The target is a bacterial plasmid stabilization system protein.

Target sequence: MKSIIIHEDAEAELWHAVDFYEDKVPGLGLDFEKSIRIALSSVQEAPKRWPKSKNGARRLLLDRFPFAIFYIEYTDFIWVIAFAHTSRKPFYWKKRIF

Starting binder sequence: QRRYRRPSEEEQRAAERPYLAALRALLRRRSSDPEAIDRAVDEAEARLEARIESNADGRPFGRRTFSGDVVFASPAVLQVLAAQ

In silico complex, binder last:
Amino acid sequence: MKSIIIHEDAEAELWHAVDFYEDKVPGLGLDFEKSIRIALSSVQEAPKRWPKSKNGARRLLLDRFPFAIFYIEYTDFIWVIAFAHTSRKPFYWKKRIF
Amino acid sequence: QRRYRRPSEEEQRAAERPYLAALRALLRRRSSDPEAIDRAVDEAEARLEARIESNADGRPFGRRTFSGDVVFASPAVLQVLAAQ
């Protein structure tokens, strides 16, 4: 299975979201992080499962949270470009494509 | 029954070593420049230590490291990946 490399701005989005949910309800940030870890494992297991856009990025929508993971499968690794709230402007992460 | 449990500082530091080892291994597959790899691993270590210290004041563990098959592309890591 390919390694995942997460863009620095996506990392910031991840931790900001964890803090946001934890501030709402103790333990909810942990639940969010677990959902992300499970989703990333699913991407590693089946990187072609989710639909690809014209920009080449695939989108995985989380079950319990209004967030999507945007990623690109390269030859040697998976590039995660965003942990995006579903209300964000489409393709705001476009410049993170490596 | 299990509810929210924030990892201790000790647990966070214990996760640091396998993460940094995995990051180094990943970078070695993509670069033969040991000084660039060392700088990237040192940068990652400094960022992890800063996150652990920041979390020590009771904030959630949202800054803990991922496993060795998931790494973050800090500036020095990106420089190694971009240098082909």
């Amino acid at each position: 299975m390919k390694s995942i490399i997460i863009h620095e701005d996506a990392e910031a989005e991840l931790w900001h979201a964890v803090d946001f949910y934890e501030d709402k309800v103790p333990g909810l940030g942990l639940d969010f992080e677990k959902s992300i870890r499970i989703a990333l494992s699913s991407v590693q297991e089946a990187p072609k499962r989710w639909p690809k856009s014209k920009n080449g990025a695939r989108r995985l929508l989380l079950d319990r949270f209004p967030f999507a993971i945007f990623y690109i499968e390269y030859t040697d690794f998976i590039w995660v470009i965003a942990f995006a709230h579903t209300s964000r402007k489409p393709f705001y992460w476009k410049k993170r494509i490596f | 029954q299990r509810r929210y449990r924030r990892p201790s500082e000790e647990e966070q530091r214990a996760a640091e070593r396998p993460y940094l080892a995995a990051l180094r291994a990943l970078l070695r597959r993509r670069s033969s420049d040991p000084e660039a790899i060392d700088r990237a691993v040192d940068e990652a270590e400094a960022r992890l230590e800063a996150r652990i210290e920041s979390n020590a004041d009771g904030r959630p563990f949202g800054r803990r490291t991922f496993s060795g098959d998931v790494v973050f592309a800090s500036p020095a890591v990106l420089q190694v990946l971009a240098a082909q």

The structures and changes in binding described here are computed predictions, not measurements.

## Variant 1: position 73

Binder Ala73 makes a backbone hydrogen bond with target Ile6 and rests against target Trp79. What does p.Ala73Thr do?

Prediction: The modelled interface deteriorates, so the starting binder remains the working design. Thr73 keeps both interactions and also reaches target His7 and Glu8, but binder Asp69 loses its hydrogen bond to target Gln44. A branched side chain may fit poorly beside the paired backbones.

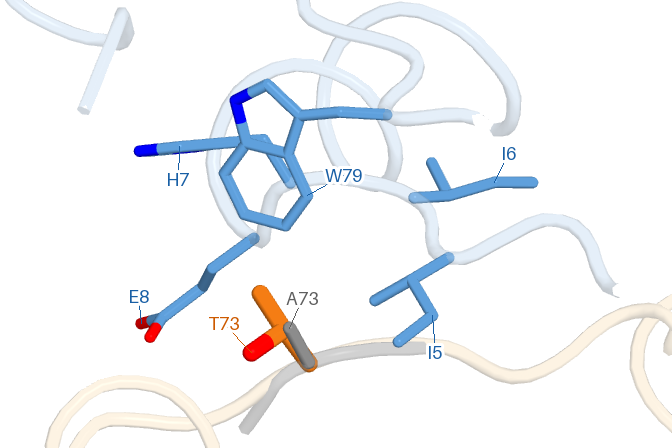
Close-up of p.Ala73Thr, with the old side chain gray, the new one orange and target residues, including Ile6 and Trp79, blue. In every panel, a dashed line is a polar contact in that particular model; the text follows the consensus of the predictions, so the two can differ.

## Variant 2: position 70

Val70, in the binder's strand, lies against target Ile4 and Ile6. How does p.Val70Asp fare?

Prediction: It is expected to be a much weaker binder and is dropped. The binder can no longer be placed reliably on the target. Burying a carboxylate against isoleucines is probably too costly.

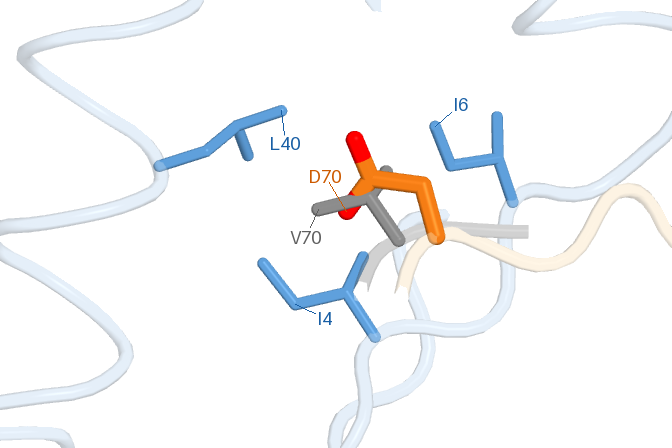
The mutation p.Val70Asp beside target Ile4, Ile6 and Leu40.

## Variant 3: position 30

Arg30, in the binder's first helix, only grazes target Asp76 and Phe77. What follows from p.Arg30Ala?

Prediction: The mutation is predicted to be tolerated, but it is not adopted. Ala30 has no consistent contact with the target, which suggests that the arginine contributes little in this design.

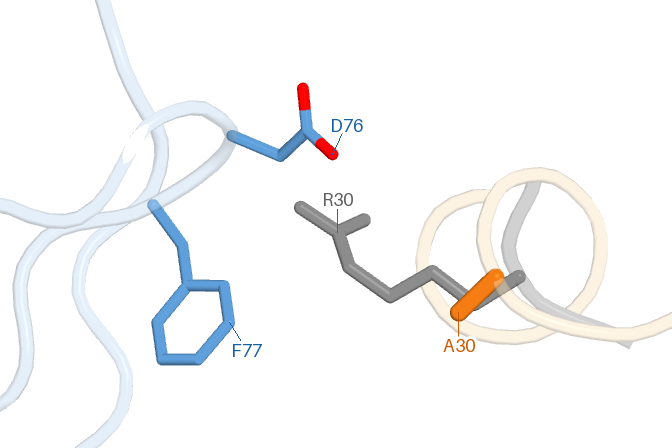
The mutation p.Arg30Ala near target Asp76 and Phe77.

## Variant 4: position 71

Binder strand residue Val71 pairs its backbone with target Ile4 and Ile6 and touches target Ile5. What is the effect of p.Val71Phe?

Prediction: The modelled interface improves, and this becomes the working design. Phe71 preserves the backbone hydrogen bonds and now lies against target Ser3. The larger ring plausibly covers more of the target's surface without disturbing the pairing.

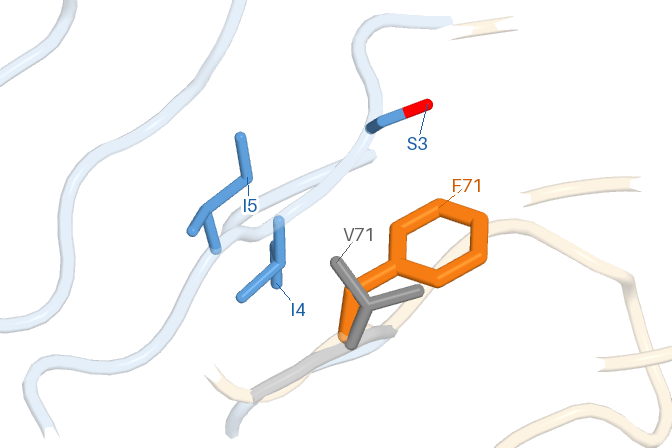
The mutation p.Val71Phe alongside target Ser3, Ile4 and Ile5.

## Variant 5: positions 62 and 73

Binder loop residue Gly62 has no lasting target contact, while Ala73 bonds to target Ile6 and touches Trp79. What happens with p.Gly62Arg and p.Ala73Thr together?

Prediction: The pair is predicted to be damaging and is set aside. Arg62 meets target Trp15 and forms a salt bridge with Asp19, while Thr73 adds contacts that include target His7 and Glu8. Threonine is the likelier cause, since it is also unfavorable alone in variant 1.

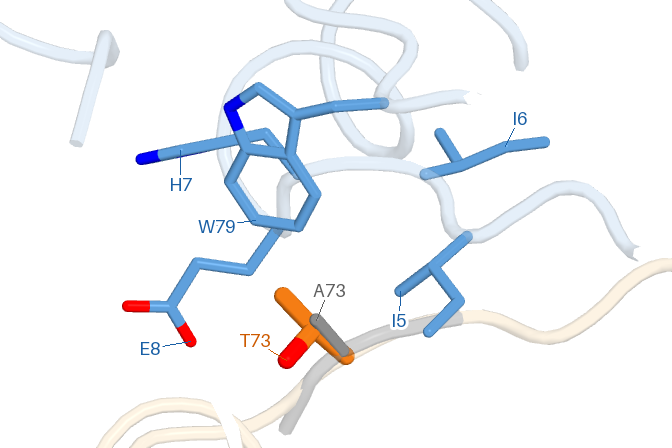
The mutation p.Ala73Thr among target Ile6, His7, Glu8 and Trp79.

## Variant 6: position 70

Binder Val70 still sits against target Ile4 and Ile6, now with Phe71 as its neighbor. How does p.Val70Asp fare in this setting?

Prediction: A weaker binder is expected, so valine stays. Asp70 touches target Ile4 but not Ile6. Binder Phe72 also loses target Trp15, and binder Arg30 loses its salt bridge to target Asp76. Again, charge seems ill suited to this nonpolar patch.

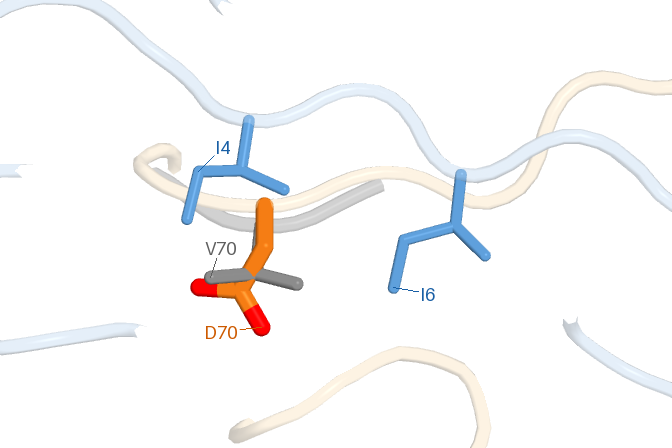
The mutation p.Val70Asp next to target Ile4 and Ile6.

## Variant 7: position 74

Binder loop residue Ser74 has no regular partner on the target. What does p.Ser74Gly change?

Prediction: The modelled interface is about as good as before, and serine is retained. Gly74 brushes target Glu8, and binder Ala73 gains a backbone hydrogen bond with that residue. Glycine's added flexibility may offset the new bond.

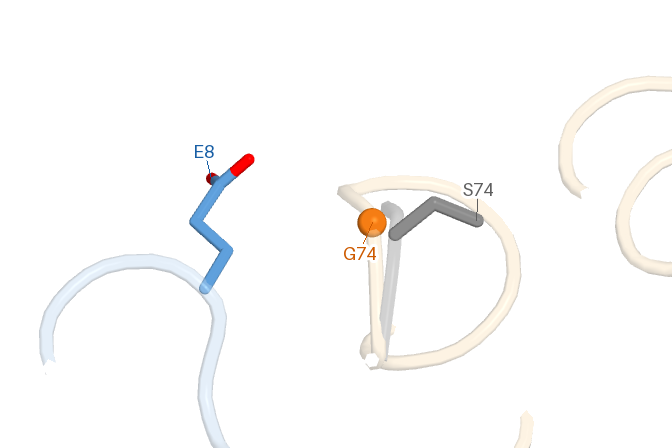
The mutation p.Ser74Gly near target Glu8.

## Variant 8: positions 29 and 72

Binder helix residue Arg29 skims target Ser3, and binder strand residue Phe72 nestles among target Ile6, Glu11, Leu14 and Trp15. What comes of p.Arg29Tyr with p.Phe72His?

Prediction: The modelled interface deteriorates, and neither mutation is kept. Tyr29 touches target Asp76. His72 hydrogen-bonds to target Glu11 but gives up Ile6, Leu14 and Trp15. A polar ring may be a poor match for these surroundings, although the two mutations cannot be judged separately.

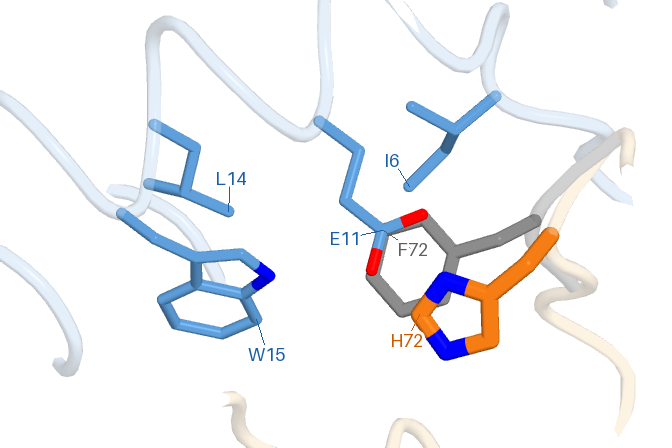
The mutation p.Phe72His with target Ile6, Glu11, Leu14 and Trp15.

## Variant 9: position 71

Binder Phe71 covers target Ser3 and pairs with the backbone of target Ile4 and Ile6. What is expected of p.Phe71Arg?

Prediction: It is predicted to be severely damaging and is discarded. No dependable arrangement of the complex emerges, so there are no new contacts to interpret. A flexible, charged side chain probably cannot supply the nonpolar packing that supports the strand.

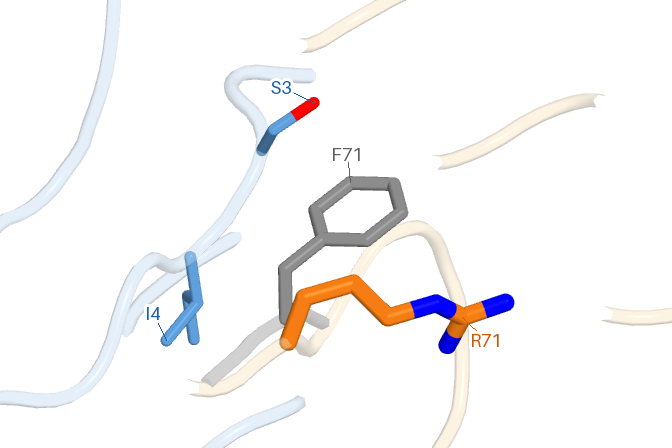
The mutation p.Phe71Arg beside target Ser3 and Ile4.

## Variant 10: positions 71 and 72

On the paired binder strand, Phe71 meets target Ser3, and Phe72 meets target Ile6, Glu11, Leu14 and Trp15. How do p.Phe71Tyr and p.Phe72Gly fare together?

Prediction: This is expected to be a far weaker binder, and the working design stands. Tyr71 reproduces the old contacts, whereas Gly72 only grazes target Ile6 and Glu11. Glycine is the likelier culprit, as it removes the side chain and favors strands poorly, but neither mutation is tested alone.

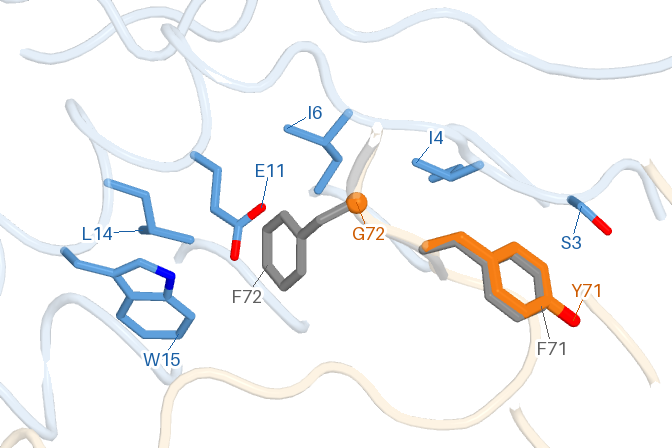
The mutations p.Phe71Tyr and p.Phe72Gly with target Ser3, Ile6, Glu11, Leu14 and Trp15.

## Variant 11: position 73

Binder Ala73 sits against target Trp79, its backbone bonded to target Ile6. What does p.Ala73Tyr do?

Prediction: The modelled interface deteriorates sharply, so alanine stays. Like threonine, Tyr73 keeps the old interactions and adds target His7 and Glu8. The contacts alone do not explain the loss, but the pattern suggests that there is little room here.

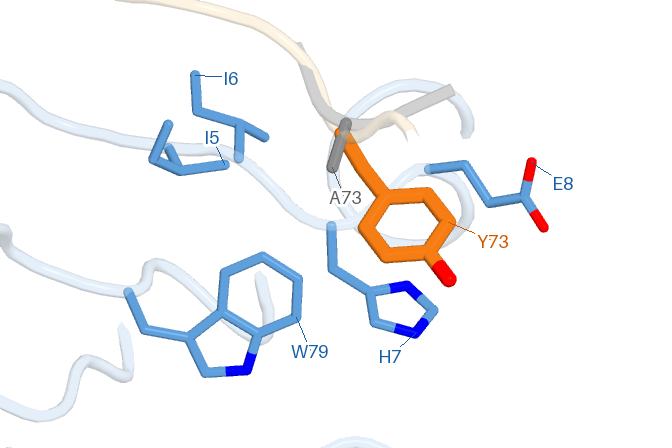
The mutation p.Ala73Tyr among target Ile6, His7, Glu8 and Trp79.

## Variant 12: positions 4 and 75

Binder loop residue Tyr4 touches target Leu30, Glu33 and Arg37 and hydrogen-bonds to Glu33. Pro75, in the binder's third helix, rests on target Glu8. What follows from p.Tyr4Glu with p.Pro75Lys?

Prediction: The combination is predicted to be highly damaging and is dropped. Glu4 only skims target Arg37, as Lys75 does target Glu8, and binder Leu78 loses target Phe98. Neither new charge forms a salt bridge, so the lost packing may go unrepaid. Each mutation's share is unknown.

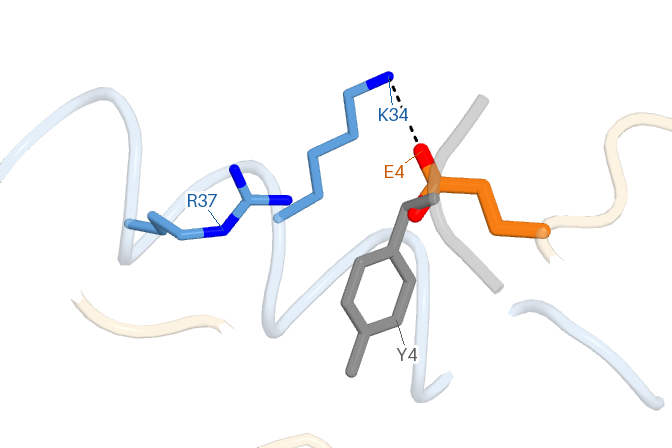
The mutation p.Tyr4Glu near target Lys34 and Arg37, with the old binder overlaid on the new pose.

## Variant 13: position 66

In the working design, binder loop residue Phe66 makes only glancing contact with target Arg37. What is the effect of p.Phe66Leu?

Prediction: It is predicted to be tolerated, though phenylalanine is retained. Leu66 lies against target Arg37 and hydrogen-bonds to it through the binder's backbone. One hydrophobic residue can apparently stand in for the other here.

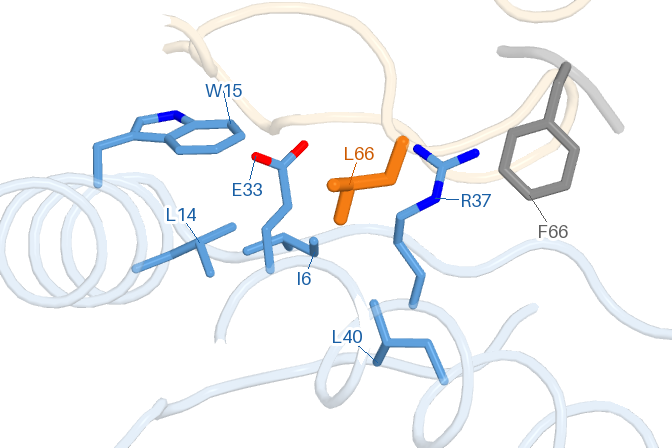
The mutation p.Phe66Leu with target Leu14, Trp15, Arg37 and Leu40, the old binder superimposed on the new pose.

## Variant 14: positions 66 and 73

Binder Phe66 brushes target Arg37, while binder Ala73 bonds to target Ile6 and touches Trp79. What happens with p.Phe66Glu and p.Ala73Pro?

Prediction: A much weaker binder is expected, and both mutations are discarded. Glu66 scarcely reaches target Ser41. Pro73 touches target Ile5 but loses Trp79 and the bond to Ile6. Proline lacks an amide hydrogen and probably disrupts the backbone pairing, though the glutamate may also contribute.

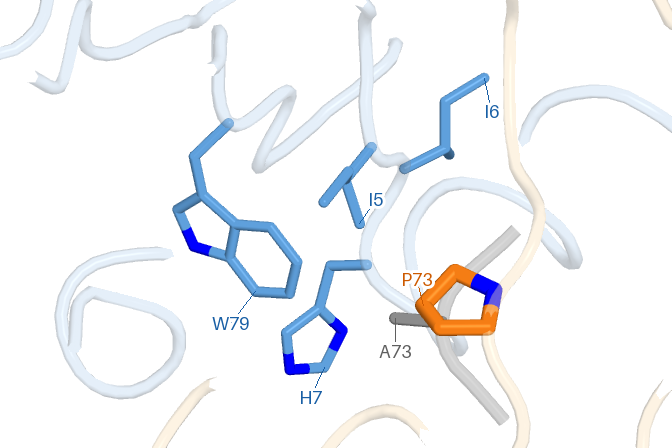
The mutation p.Ala73Pro beside target Ile5, Ile6, His7 and Trp79.

## Variant 15: positions 4 and 62

Binder Tyr4 engages target Leu30, Glu33 and Arg37, and binder Gly62 has no consistent partner. How do p.Tyr4Arg and p.Gly62Arg fare together?

Prediction: Modelled binding is essentially unchanged, and neither is adopted. Arg4 sits near the like charge of target Arg37. Arg62 touches target Trp15 and forms a salt bridge with Asp19, while binder Arg59 loses its own bridge to that residue. Gains and losses may cancel.

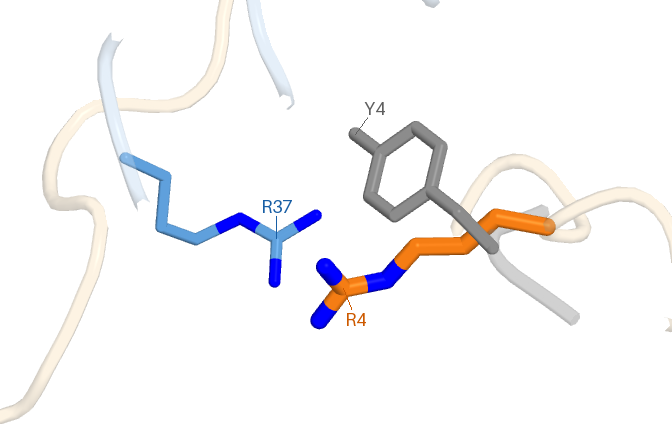
The mutation p.Tyr4Arg near target Arg37, with the old binder overlaid on the new pose.

## Variant 16: position 59

Binder loop residue Arg59 forms a salt bridge with target Asp19. What does p.Arg59His change?

Prediction: The mutation is predicted to be tolerated but is not carried forward. His59 leans on target Trp15 instead, and binder Tyr4 gains a hydrogen bond to target Arg37. The salt bridge seems replaceable by other modest interactions.

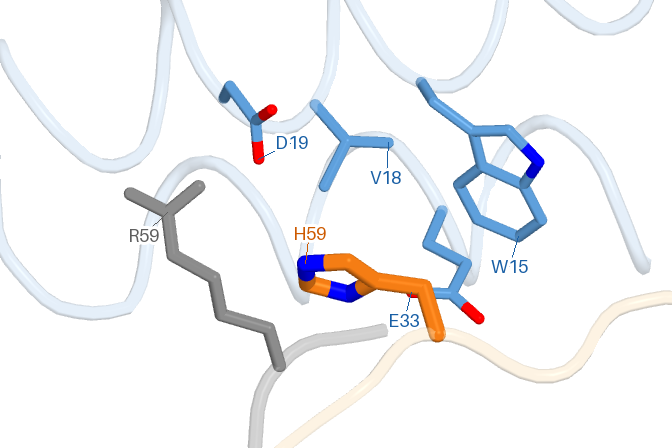
The mutation p.Arg59His near target Trp15 and Asp19, the old binder superimposed on the new pose.

## Variant 17: positions 61 and 72

Binder loop residue Phe61 touches target Trp15, and binder Phe72 contacts target Ile6, Glu11, Leu14 and Trp15. What comes of p.Phe61Arg with p.Phe72Val?

Prediction: The pair is predicted to be advantageous, and both enter the working design. Arg61 has no settled contact, and Val72 lies against target Glu8 and Glu11. Binder Phe66 now reaches target Ile6, binder Arg64 replaces Arg59 at target Asp19, and binder Ala73 gains a backbone bond with target Glu8. Valine's preference for strands and a rearranged loop may both help, but neither mutation can be credited alone.

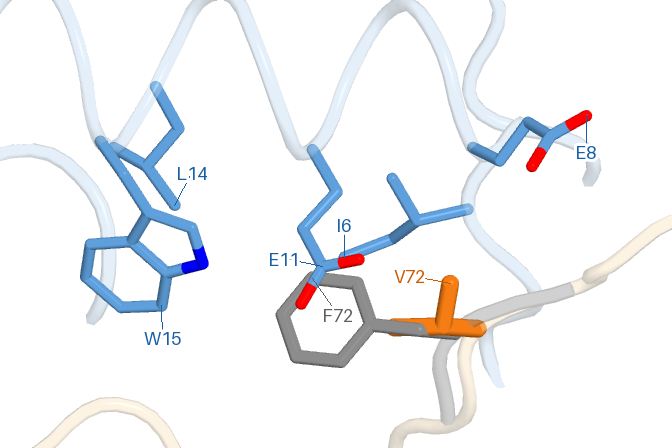
The mutation p.Phe72Val with target Ile6, Glu8, Glu11, Leu14 and Trp15.

## Variant 18: position 26

Leu26, in the binder's first helix, rests against target Ile5. What is the effect of p.Leu26Phe?

Prediction: This is expected to be a stronger binder and becomes the working design. Phe26 keeps target Ile5 and adds Ser3 and Phe77. Nearby, binder Leu81 loses target Ile5, and binder Ala73 loses its bond to target Glu8. The broader ring probably fills this largely nonpolar patch more fully.

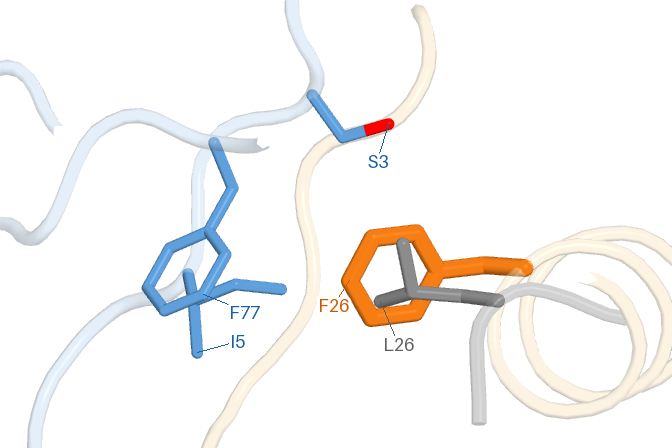
The mutation p.Leu26Phe against target Ser3, Ile5 and Phe77.

## The final design

The best design overall is variant 18, which carries p.Leu26Phe, p.Phe61Arg, p.Val71Phe and p.Phe72Val. It is predicted to bind far better than the starting binder, and its interface is modelled with confidence.

Final binder sequence: QRRYRRPSEEEQRAAERPYLAALRAFLRRRSSDPEAIDRAVDEAEARLEARIESNADGRPRGRRTFSGDVFVASPAVLQVLAAQ

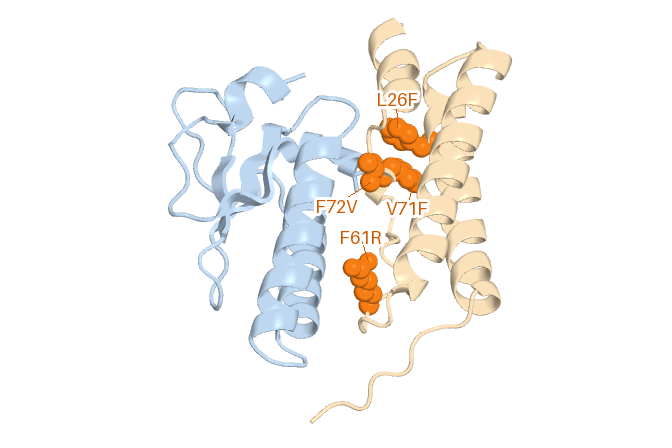
The whole final complex, with the target pale blue, the binder pale orange and the side chains that differ from the start as orange spheres.

## What this target wants from a binder

The predictions favor a binder strand that pairs with the target's own, through backbone hydrogen bonds from binder Asp69, Phe71 and Ala73 to target Ile4 and Ile6. Along this stretch they favor nonpolar side chains: valine at 70 against the target's isoleucines, phenylalanine at 71 over target Ser3 and Ile5, and a small alanine at 73 beside target Trp79. Position 72 accepts phenylalanine or valine, the latter seen only together with binder Arg61.

Hydrophobic packing surrounds the strand in the final model. Binder Phe26 covers target Ile5 and Phe77, binder Leu78 meets target Trp79 and Phe98, and binder Phe66 lies against target Ile6, Leu14 and Trp15. Binder arginines complement target Glu8, Glu11, Asp19, Asp23 and Asp31, although the salt bridges to Asp19 appear interchangeable.

The predictions argue against aspartate at binder position 70, arginine at 71 and larger residues at 73. With less certainty, because the evidence comes from paired mutations, they also disfavor glycine or histidine at 72, proline at 73, and glutamate at 4 combined with lysine at 75. Above all, they favor preserving the backbone pairing and its snug nonpolar packing over simply adding contacts.